# A nanobody against a WYL domain-containing protein

The target, a WYL domain-containing protein from Pseudomonadota, had this sequence: MGQDHLRLAIRLERRLYLHYRDAGGRVSQRVVWPFALVYFEQARVLMAWCEQRGDFRNFRADRIAQAELQEDRYPRRRRALLQALRRTRDDAGHSLLPETDSIDR

The starting nanobody had this sequence: EVKLVESGGGLVQPGGSLRLSCAASGSILDFQIIGWYRQTPGKQRDLVADITLLLPPKYGDSVKGRFTISRDNTKNTVYLQMNSLKPEDTAVYYCYGRLDKDNGYWGQGTQVTVSS

In silico complex, binder last:
Amino acid sequence: MGQDHLRLAIRLERRLYLHYRDAGGRVSQRVVWPFALVYFEQARVLMAWCEQRGDFRNFRADRIAQAELQEDRYPRRRRALLQALRRTRDDAGHSLLPETDSIDR
Amino acid sequence: EVKLVESGGGLVQPGGSLRLSCAASGSILDFQIIGWYRQTPGKQRDLVADITLLLPPKYGDSVKGRFTISRDNTKNTVYLQMNSLKPEDTAVYYCYGRLDKDNGYWGQGTQVTVSS
Repeated sequence: MGQDHLRLAIRLERRLYLHYRDAGGRVSQRVVWPFALVYFEQARVLMAWCEQRGDFRNFRADRIAQAELQEDRYPRRRRALLQALRRTRDDAGHSLLPETDSIDR
Repeated sequence: EVKLVESGGGLVQPGGSLRLSCAASGSILDFQIIGWYRQTPGKQRDLVADITLLLPPKYGDSVKGRFTISRDNTKNTVYLQMNSLKPEDTAVYYCYGRLDKDNGYWGQGTQVTVSS
């Protein structure tokens, strides 16, 4: 049931409203743009852009308490999200260095 | 509280092999990117290898074909298999994991020394 919503949101490029349970049991609400569901032997992981974080996040399917398919399509094609993910990978080294603490204009 | 702990470093002769481990306190599947960097004194940290859930592994040019990154999701551990080691591979090796743009984490580092 929940898996069908994940796959459908990806296929239709629609927003998905998640109630997500972290490791401590706290539930948070997020709107995400899911673009892939990755299967491992003991886990399934939803890959999505998270509106609250302004970045990509991985969501373990077993930690999704509730998934609600939204009517609205998200404003990017899946292909564009994948390209953006590749750019994030290339920028990882840059983001590892702290910005200077010098005084700016 | 995310922690990354490296192990497996040491002294090895040229042509030898080592396997590094990076154990995560949480699920390694939460990381968008997880992998290995290395640093020699006076230089910046250089990418050795990283892995994502969807894209092929990425390797630094100097290690491609000799090093292999892999993961064991049941042990929450990422591995770096280093074969055909050369003296220029001598460095401190750091595990790095990124959850998102604001949440990147480094391990403490493990020394690898390749010397005859």

The site on the target included a hydrophobic strand surface (Val38, Phe40, Val45, Met47) and a largely polar stretch from Arg53 to Arg63. It also took in a helix bearing Leu85 and Arg89, and the following loop through Leu96.

All structures and binding effects here were computational predictions, with no experimental measurement behind them. Numbering runs sequentially along each chain rather than by an antibody convention. Every change was made in the nanobody and compared with the baseline, the best design up to that step.

## CDR2 and the neighbouring loops

The first step combined Leu54Gly in CDR2 with Asp100Glu and Lys101Gly in CDR3. Leu54 had rested on target Met47, Asp100 had formed a salt bridge with target Arg57, and Lys101 had made a backbone hydrogen bond to target Asp55. Predicted affinity fell sharply, and the starting design remained the baseline. Gly54 and Glu100 only grazed the target, while Gly101 had no lasting contact. Weakening both loops probably explained the fall, though no single change could be blamed.

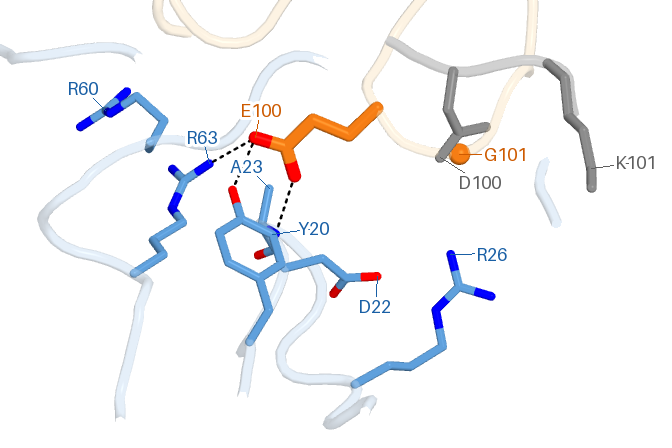
Asp100Glu and Lys101Gly near target Tyr20, Asp22 and Arg60, with the old binder overlaid on the new complex (old side chains gray, new ones orange, target residues blue). These views use one predicted model apiece and draw its polar contacts as dashes; only those that persist from model to model count as bonds in the text.

Thr52Ala and Lys58Thr altered CDR2 residues that lay against target Arg89; Lys58 also paired with target Asp90. The combination was predicted to be neutral and was not kept. Ala52 scarcely reached the arginine, but Thr58 hydrogen-bonded to it. The salt bridge to target Asp90 appeared dispensable.

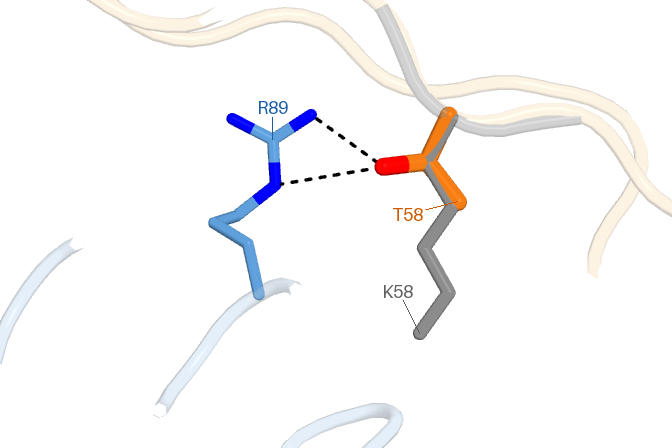
Lys58Thr beside target Arg89, with the old binder overlaid on the new complex.

Leu53Glu replaced a CDR2 side chain nestled among target Phe40, Val45 and Met47. This variant was a far poorer predicted binder and was discarded. Glu53 stayed in the patch and hydrogen-bonded to target Asn58. That bond probably could not repay the cost of drawing a carboxylate out of water into hydrophobic surroundings.

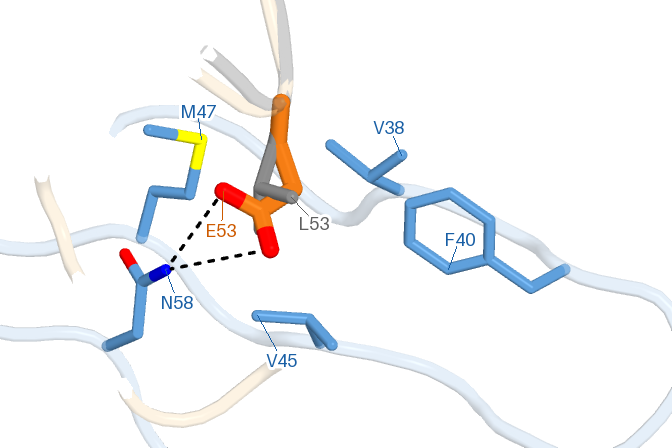
Leu53Glu among target Val38, Phe40, Val45, Met47 and Asn58.

## Contacts with the target's strands, helix and loop

The next step paired Phe31Leu in CDR1 with Tyr96Phe in CDR3. Phe31 had hydrogen-bonded through its backbone to target Asn58, and Tyr96 had leaned on target Leu96. Predicted affinity hardly moved, so the baseline stood. Leu31 preserved the backbone bond, which needs no particular side chain, and the new Phe96 ring met target Gly93 and Leu96.

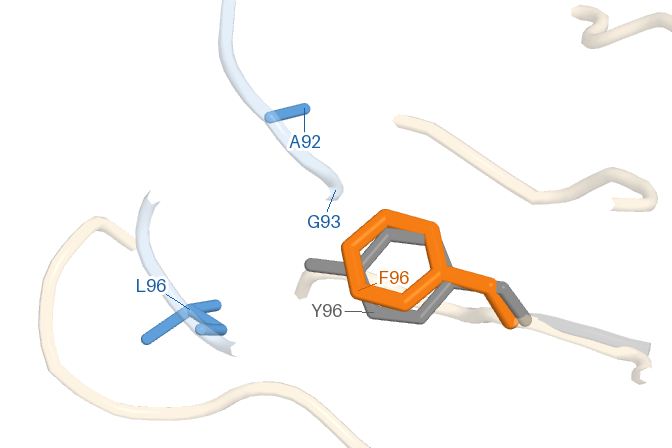
Tyr96Phe near target Ala92, Gly93 and Leu96.

Ile33Tyr enlarged a CDR1 residue that rested against target Arg89. The change was predicted to be harmless but brought no gain, and it was left behind. Tyr33 kept that contact and reached target Ala92, suggesting room for a ring in this setting.

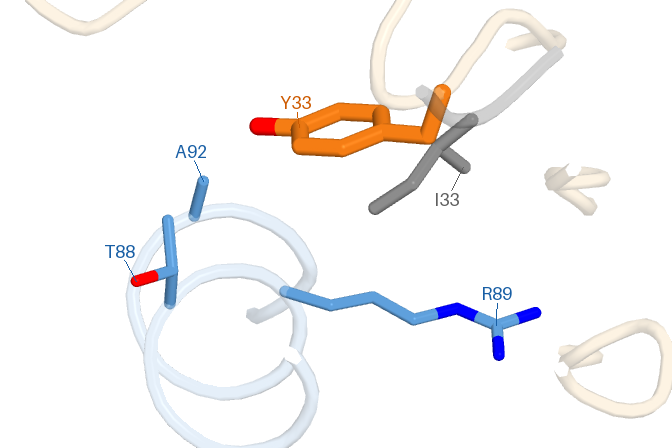
Ile33Tyr beside target Thr88, Arg89 and Ala92.

Asp30Gly, Leu54Arg and Tyr96Met touched all three CDRs. The original residues had supplied, respectively, a salt bridge to target Arg63 and contacts with target Met47 and Leu96. The set was predicted to be strongly deleterious and was dropped. No reliable binding arrangement emerged, so new contacts could not be assigned. Losing an ion pair and placing a charge at the hydrophobic patch were both plausible causes.

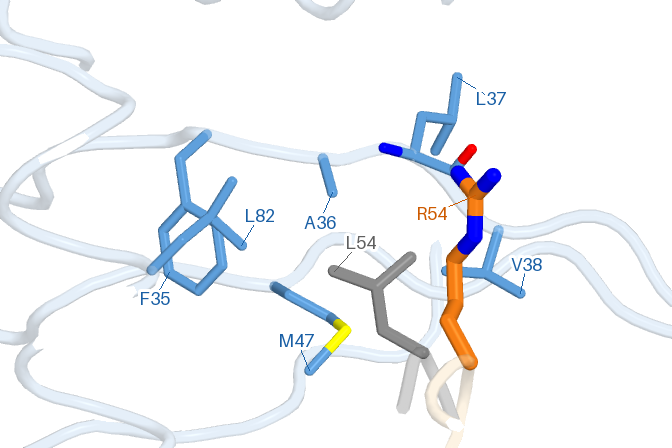
Leu54Arg near target Ala36, Val38, Met47 and Leu82, with the variant overlaid on the earlier complex.

Ile51Arg changed a CDR2 residue that only brushed target Arg89. The predicted effect was neutral, and the baseline was retained. Arg51 was just as marginal to the interface, which probably explained why its charge mattered so little.

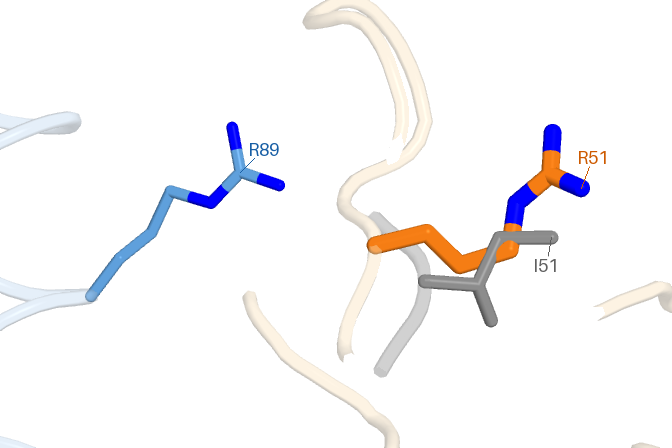
Ile51Arg near target Arg89.

## Charged and polar contacts

Gln32Glu acidified a CDR1 residue that lay against target Phe56 and hydrogen-bonded to its backbone. Predicted affinity fell, and the change was rejected. Glu32 touched target Phe56 and Leu85, but lost the hydrogen bond and sat close to target Asp55. Glutamate lacks the amide donor of glutamine, and repulsion from the aspartate probably added to the penalty.

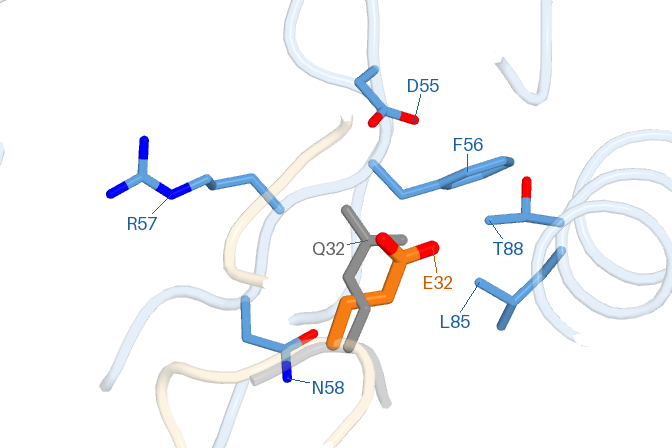
Gln32Glu among target Asp55, Phe56, Leu85 and Thr88.

In CDR3, Asp100Phe came with Asn103Gln. Asp100 had paired with target Arg57 while lying near the like charge of target Asp55; Asn103 had skimmed target Arg53. This variant was neither a better nor a poorer predicted binder and was set aside. Phe100 spread over target Arg53, Asp55 and Arg57, Gln103 remained peripheral, and nanobody Arg98 lost its salt bridge to target Asp55. Added surface contact and relief of repulsion may have offset the lost ion pairs.

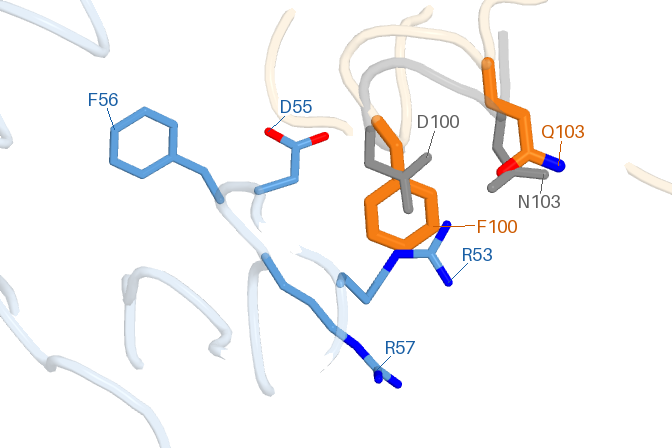
Asp100Phe and Asn103Gln near target Arg53, Asp55 and Arg57.

Lys58Arg kept the positive charge that contacted target Arg89 and paired with target Asp90. It was predicted to be neutral and was not adopted. Arg58 gave up the salt bridge and hydrogen-bonded to the backbone of target Arg89, close to that residue's like charge. Gains and losses seemed to cancel.

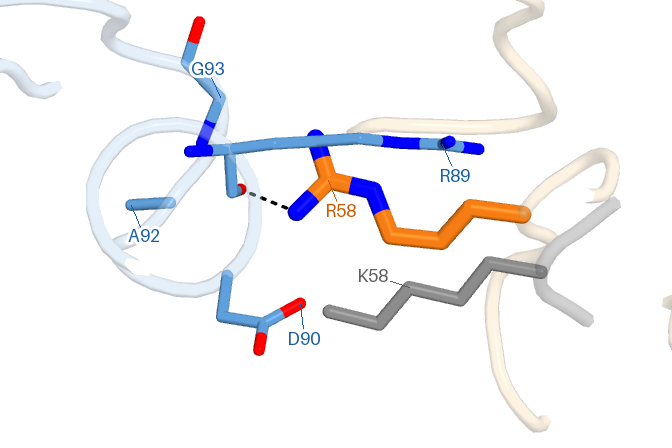
Lys58Arg beside target Arg89 and Asp90.

Asp30Tyr replaced the CDR1 salt-bridge partner of target Arg63. The change was predicted to be harmful, leaving the baseline as it was. Tyr30 lay against target Arg60 and Arg63 and hydrogen-bonded to the latter, while nanobody Ser27 lost its bond to target Arg60. The ring was apparently a poor substitute for a small acid beside these arginines.

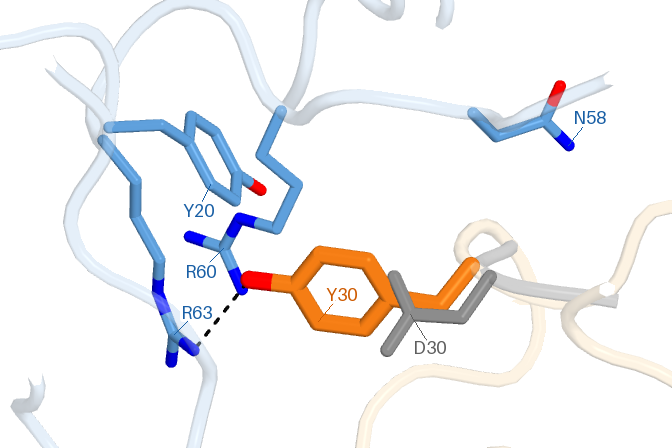
Asp30Tyr near target Arg60 and Arg63.

## The CDR3 flank and the target helix

Gly104Gln added a side chain at a CDR3 position with no persistent target contact. Predicted affinity rose, and this variant became the baseline. Gln104 made only glancing contact with target Leu96, too little to explain the gain. Replacing a flexible glycine might have steadied the loop.

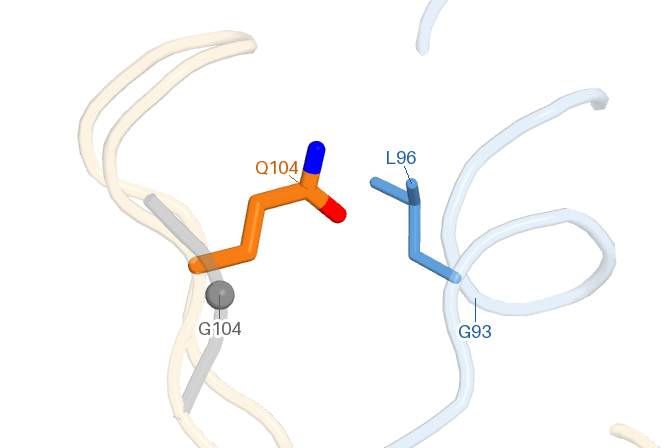
Gly104Gln near target Gly93 and Leu96.

Thr52Ile and Lys58Asn revisited the CDR2 residues flanking target Arg89, including the partner of target Asp90. The pair was predicted to be beneficial, and both changes were carried forward. Ile52 touched target Leu85 as well as Arg89, and nanobody Asn58 stayed against that arginine. Nanobody Tyr96 gained a hydrogen bond to the backbone of target Gly93, although nanobody Asp50 lost its backbone bond with target Arg89. Fuller hydrophobic contact with the helix was a likely contributor, but neither change was tested alone.

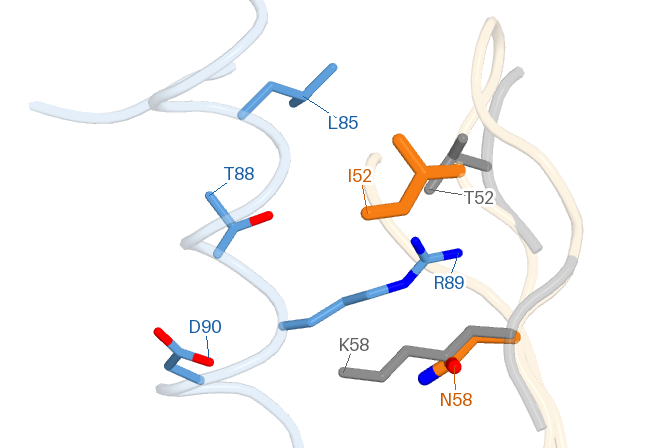
Thr52Ile and Lys58Asn beside target Leu85, Arg89 and Asp90.

## Around the edges of the interface

Gln32Thr, Pro56Asp and Asn103Tyr were introduced together. Gln32 had hydrogen-bonded to target Phe56 and touched Thr88, Pro56 had made a backbone hydrogen bond with target Arg89, and Asn103 had only grazed target Arg53. The result was a better predicted binder, and all three changes joined the baseline.

Thr32 lay against target Phe56 and Arg57 without the old hydrogen bond, which was therefore not essential. Asp56 preserved its predecessor's backbone bond. Tyr103 settled against target Arg53, which also gained a salt bridge from nanobody Asp102. Closer engagement of that arginine may have helped, though the changes could not be credited separately.

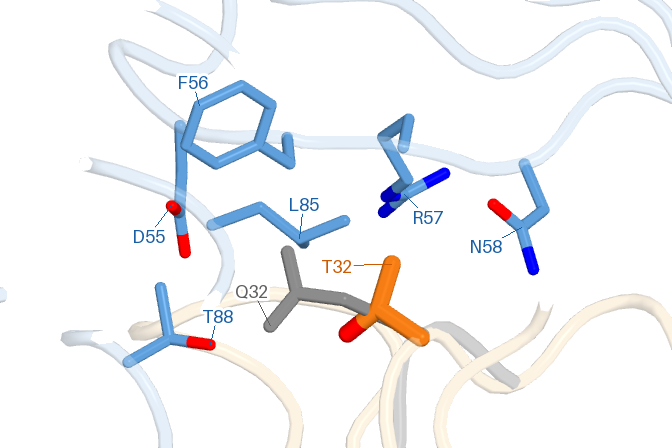
Gln32Thr near target Asp55, Phe56 and Arg57.

Ser27Phe replaced a CDR1 residue that hydrogen-bonded to target Arg60. Predicted affinity was essentially unchanged, so serine stayed. Phe27 contacted target Ala43, Val45 and Arg60, apparently trading the polar bond for nonpolar contact of similar worth.

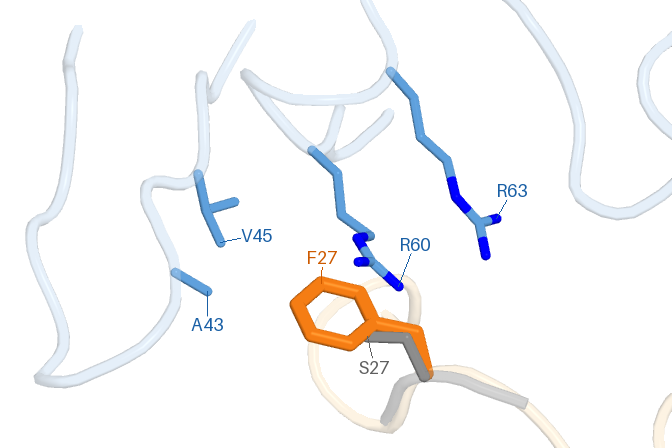
Ser27Phe near target Ala43, Val45 and Arg60.

## The Arg89 and Asp55 surfaces

Ile52Tyr, Asn58Tyr and Lys101Asp formed the next step. Ile52 had touched target Leu85 and Arg89, nanobody Asn58 had touched the same arginine, and Lys101 had lain along target Gly54 and Asp55. The combination was predicted to be severely harmful and was discarded. The nanobody sat differently on the target: Tyr52 hydrogen-bonded to target Asn58, Tyr58 met target Gly93, and Asp101 moved near the like charge of target Asp22. Added bulk in CDR2, charge reversal in CDR3, or both may have displaced it.

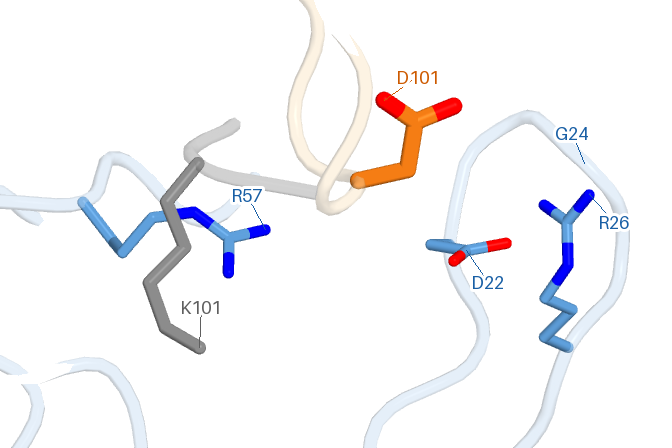
Lys101Asp near target Asp22 and Arg57, with the old binder overlaid on the new complex.

Ile33Gly was combined with Asn58Asp. Both original residues had contacted target Arg89, and Ile33 had also reached target Thr88. Predicted affinity fell, and neither change was kept. Asp58 stayed against the arginine, but Gly33 lost steady contact, and nanobody Tyr37 and Tyr96 loosened their hold on the target loop around Gly93. Removing the isoleucine probably left a gap, although the new acid could also have contributed.

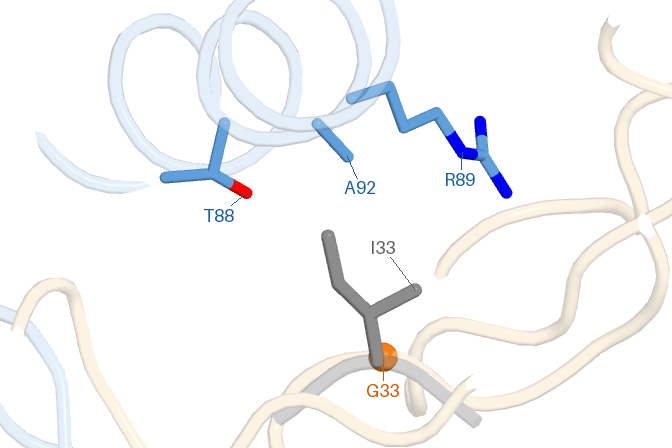
Ile33Gly beside target Thr88, Arg89 and Ala92.

Ile33Phe and Asp100Glu changed the residue resting on target Thr88 and Arg89 and the acid that by then paired with target Arg53 and Arg57. This pair was predicted to be deleterious, and the baseline held. Glu100 kept those salt bridges and added one to target Arg30, whereas Phe33 scarcely met target Arg89 and nanobody Tyr96 lost contact with target Ala92 and Gly93. A looser fit along the helix and loop seemed the likelier cause. However, tyrosine had been tolerated at position 33 in the starting design, so ring size alone was an insufficient explanation.

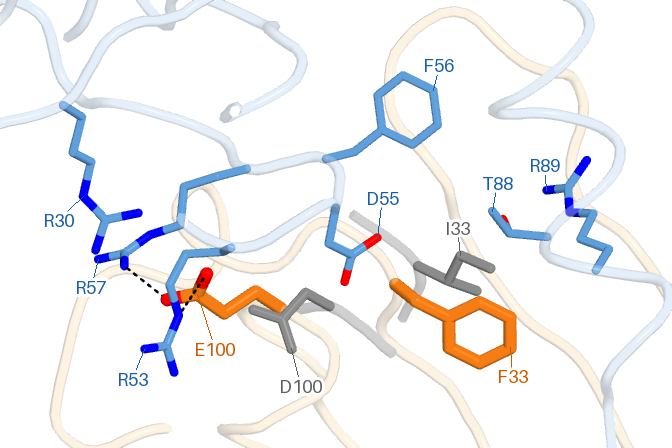
Ile33Phe and Asp100Glu with target Arg30, Arg53, Arg57, Thr88 and Arg89.

## What the predictions favored

The best design overall carried Gln32Thr, Thr52Ile, Pro56Asp, Lys58Asn, Asn103Tyr and Gly104Gln. It was a far better predicted binder than the starting nanobody, and its interface was modelled with confidence.

Its sequence was: EVKLVESGGGLVQPGGSLRLSCAASGSILDFTIIGWYRQTPGKQRDLVADIILLLDPNYGDSVKGRFTISRDNTKNTVYLQMNSLKPEDTAVYYCYGRLDKDYQYWGQGTQVTVSS

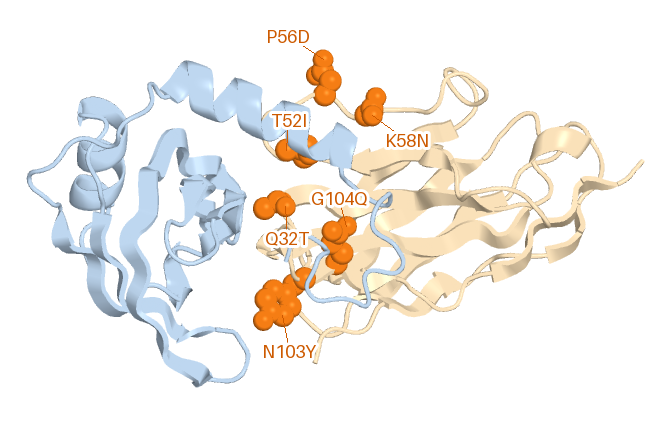
The final complex, with the target pale blue, the binder pale orange and side chains that differ from the start shown as orange spheres.

The predictions favored a hydrophobic centre, with nanobody Leu29, Leu53 and Leu54 covering the target patch of Val38, Phe40, Val45 and Met47. Leu53 had the most direct support. Along the target helix, the favored design set isoleucines at positions 33 and 52 against Arg89, with Asp50 providing a salt bridge and a neutral asparagine at position 58.

Around this centre, the predictions favored complementary charge. Nanobody Asp30 paired with target Arg63, Asp100 and Asp102 served the target's Arg53 and Arg57 surface, and Arg98 and Lys101 lay at target Asp55. Glutamine at position 104 helped in its own right, while threonine at 32 and tyrosine at 103 were supported only as part of a group. Positions 27, 31 and 51 tolerated the replacements tried.

The clearest things to avoid were acids at nanobody positions 53 and 32, and exchanging Asp30 for tyrosine. Combined changes also argued, less certainly, against giving up Ile33, Leu54 or Lys101, or placing tyrosines at both 52 and 58.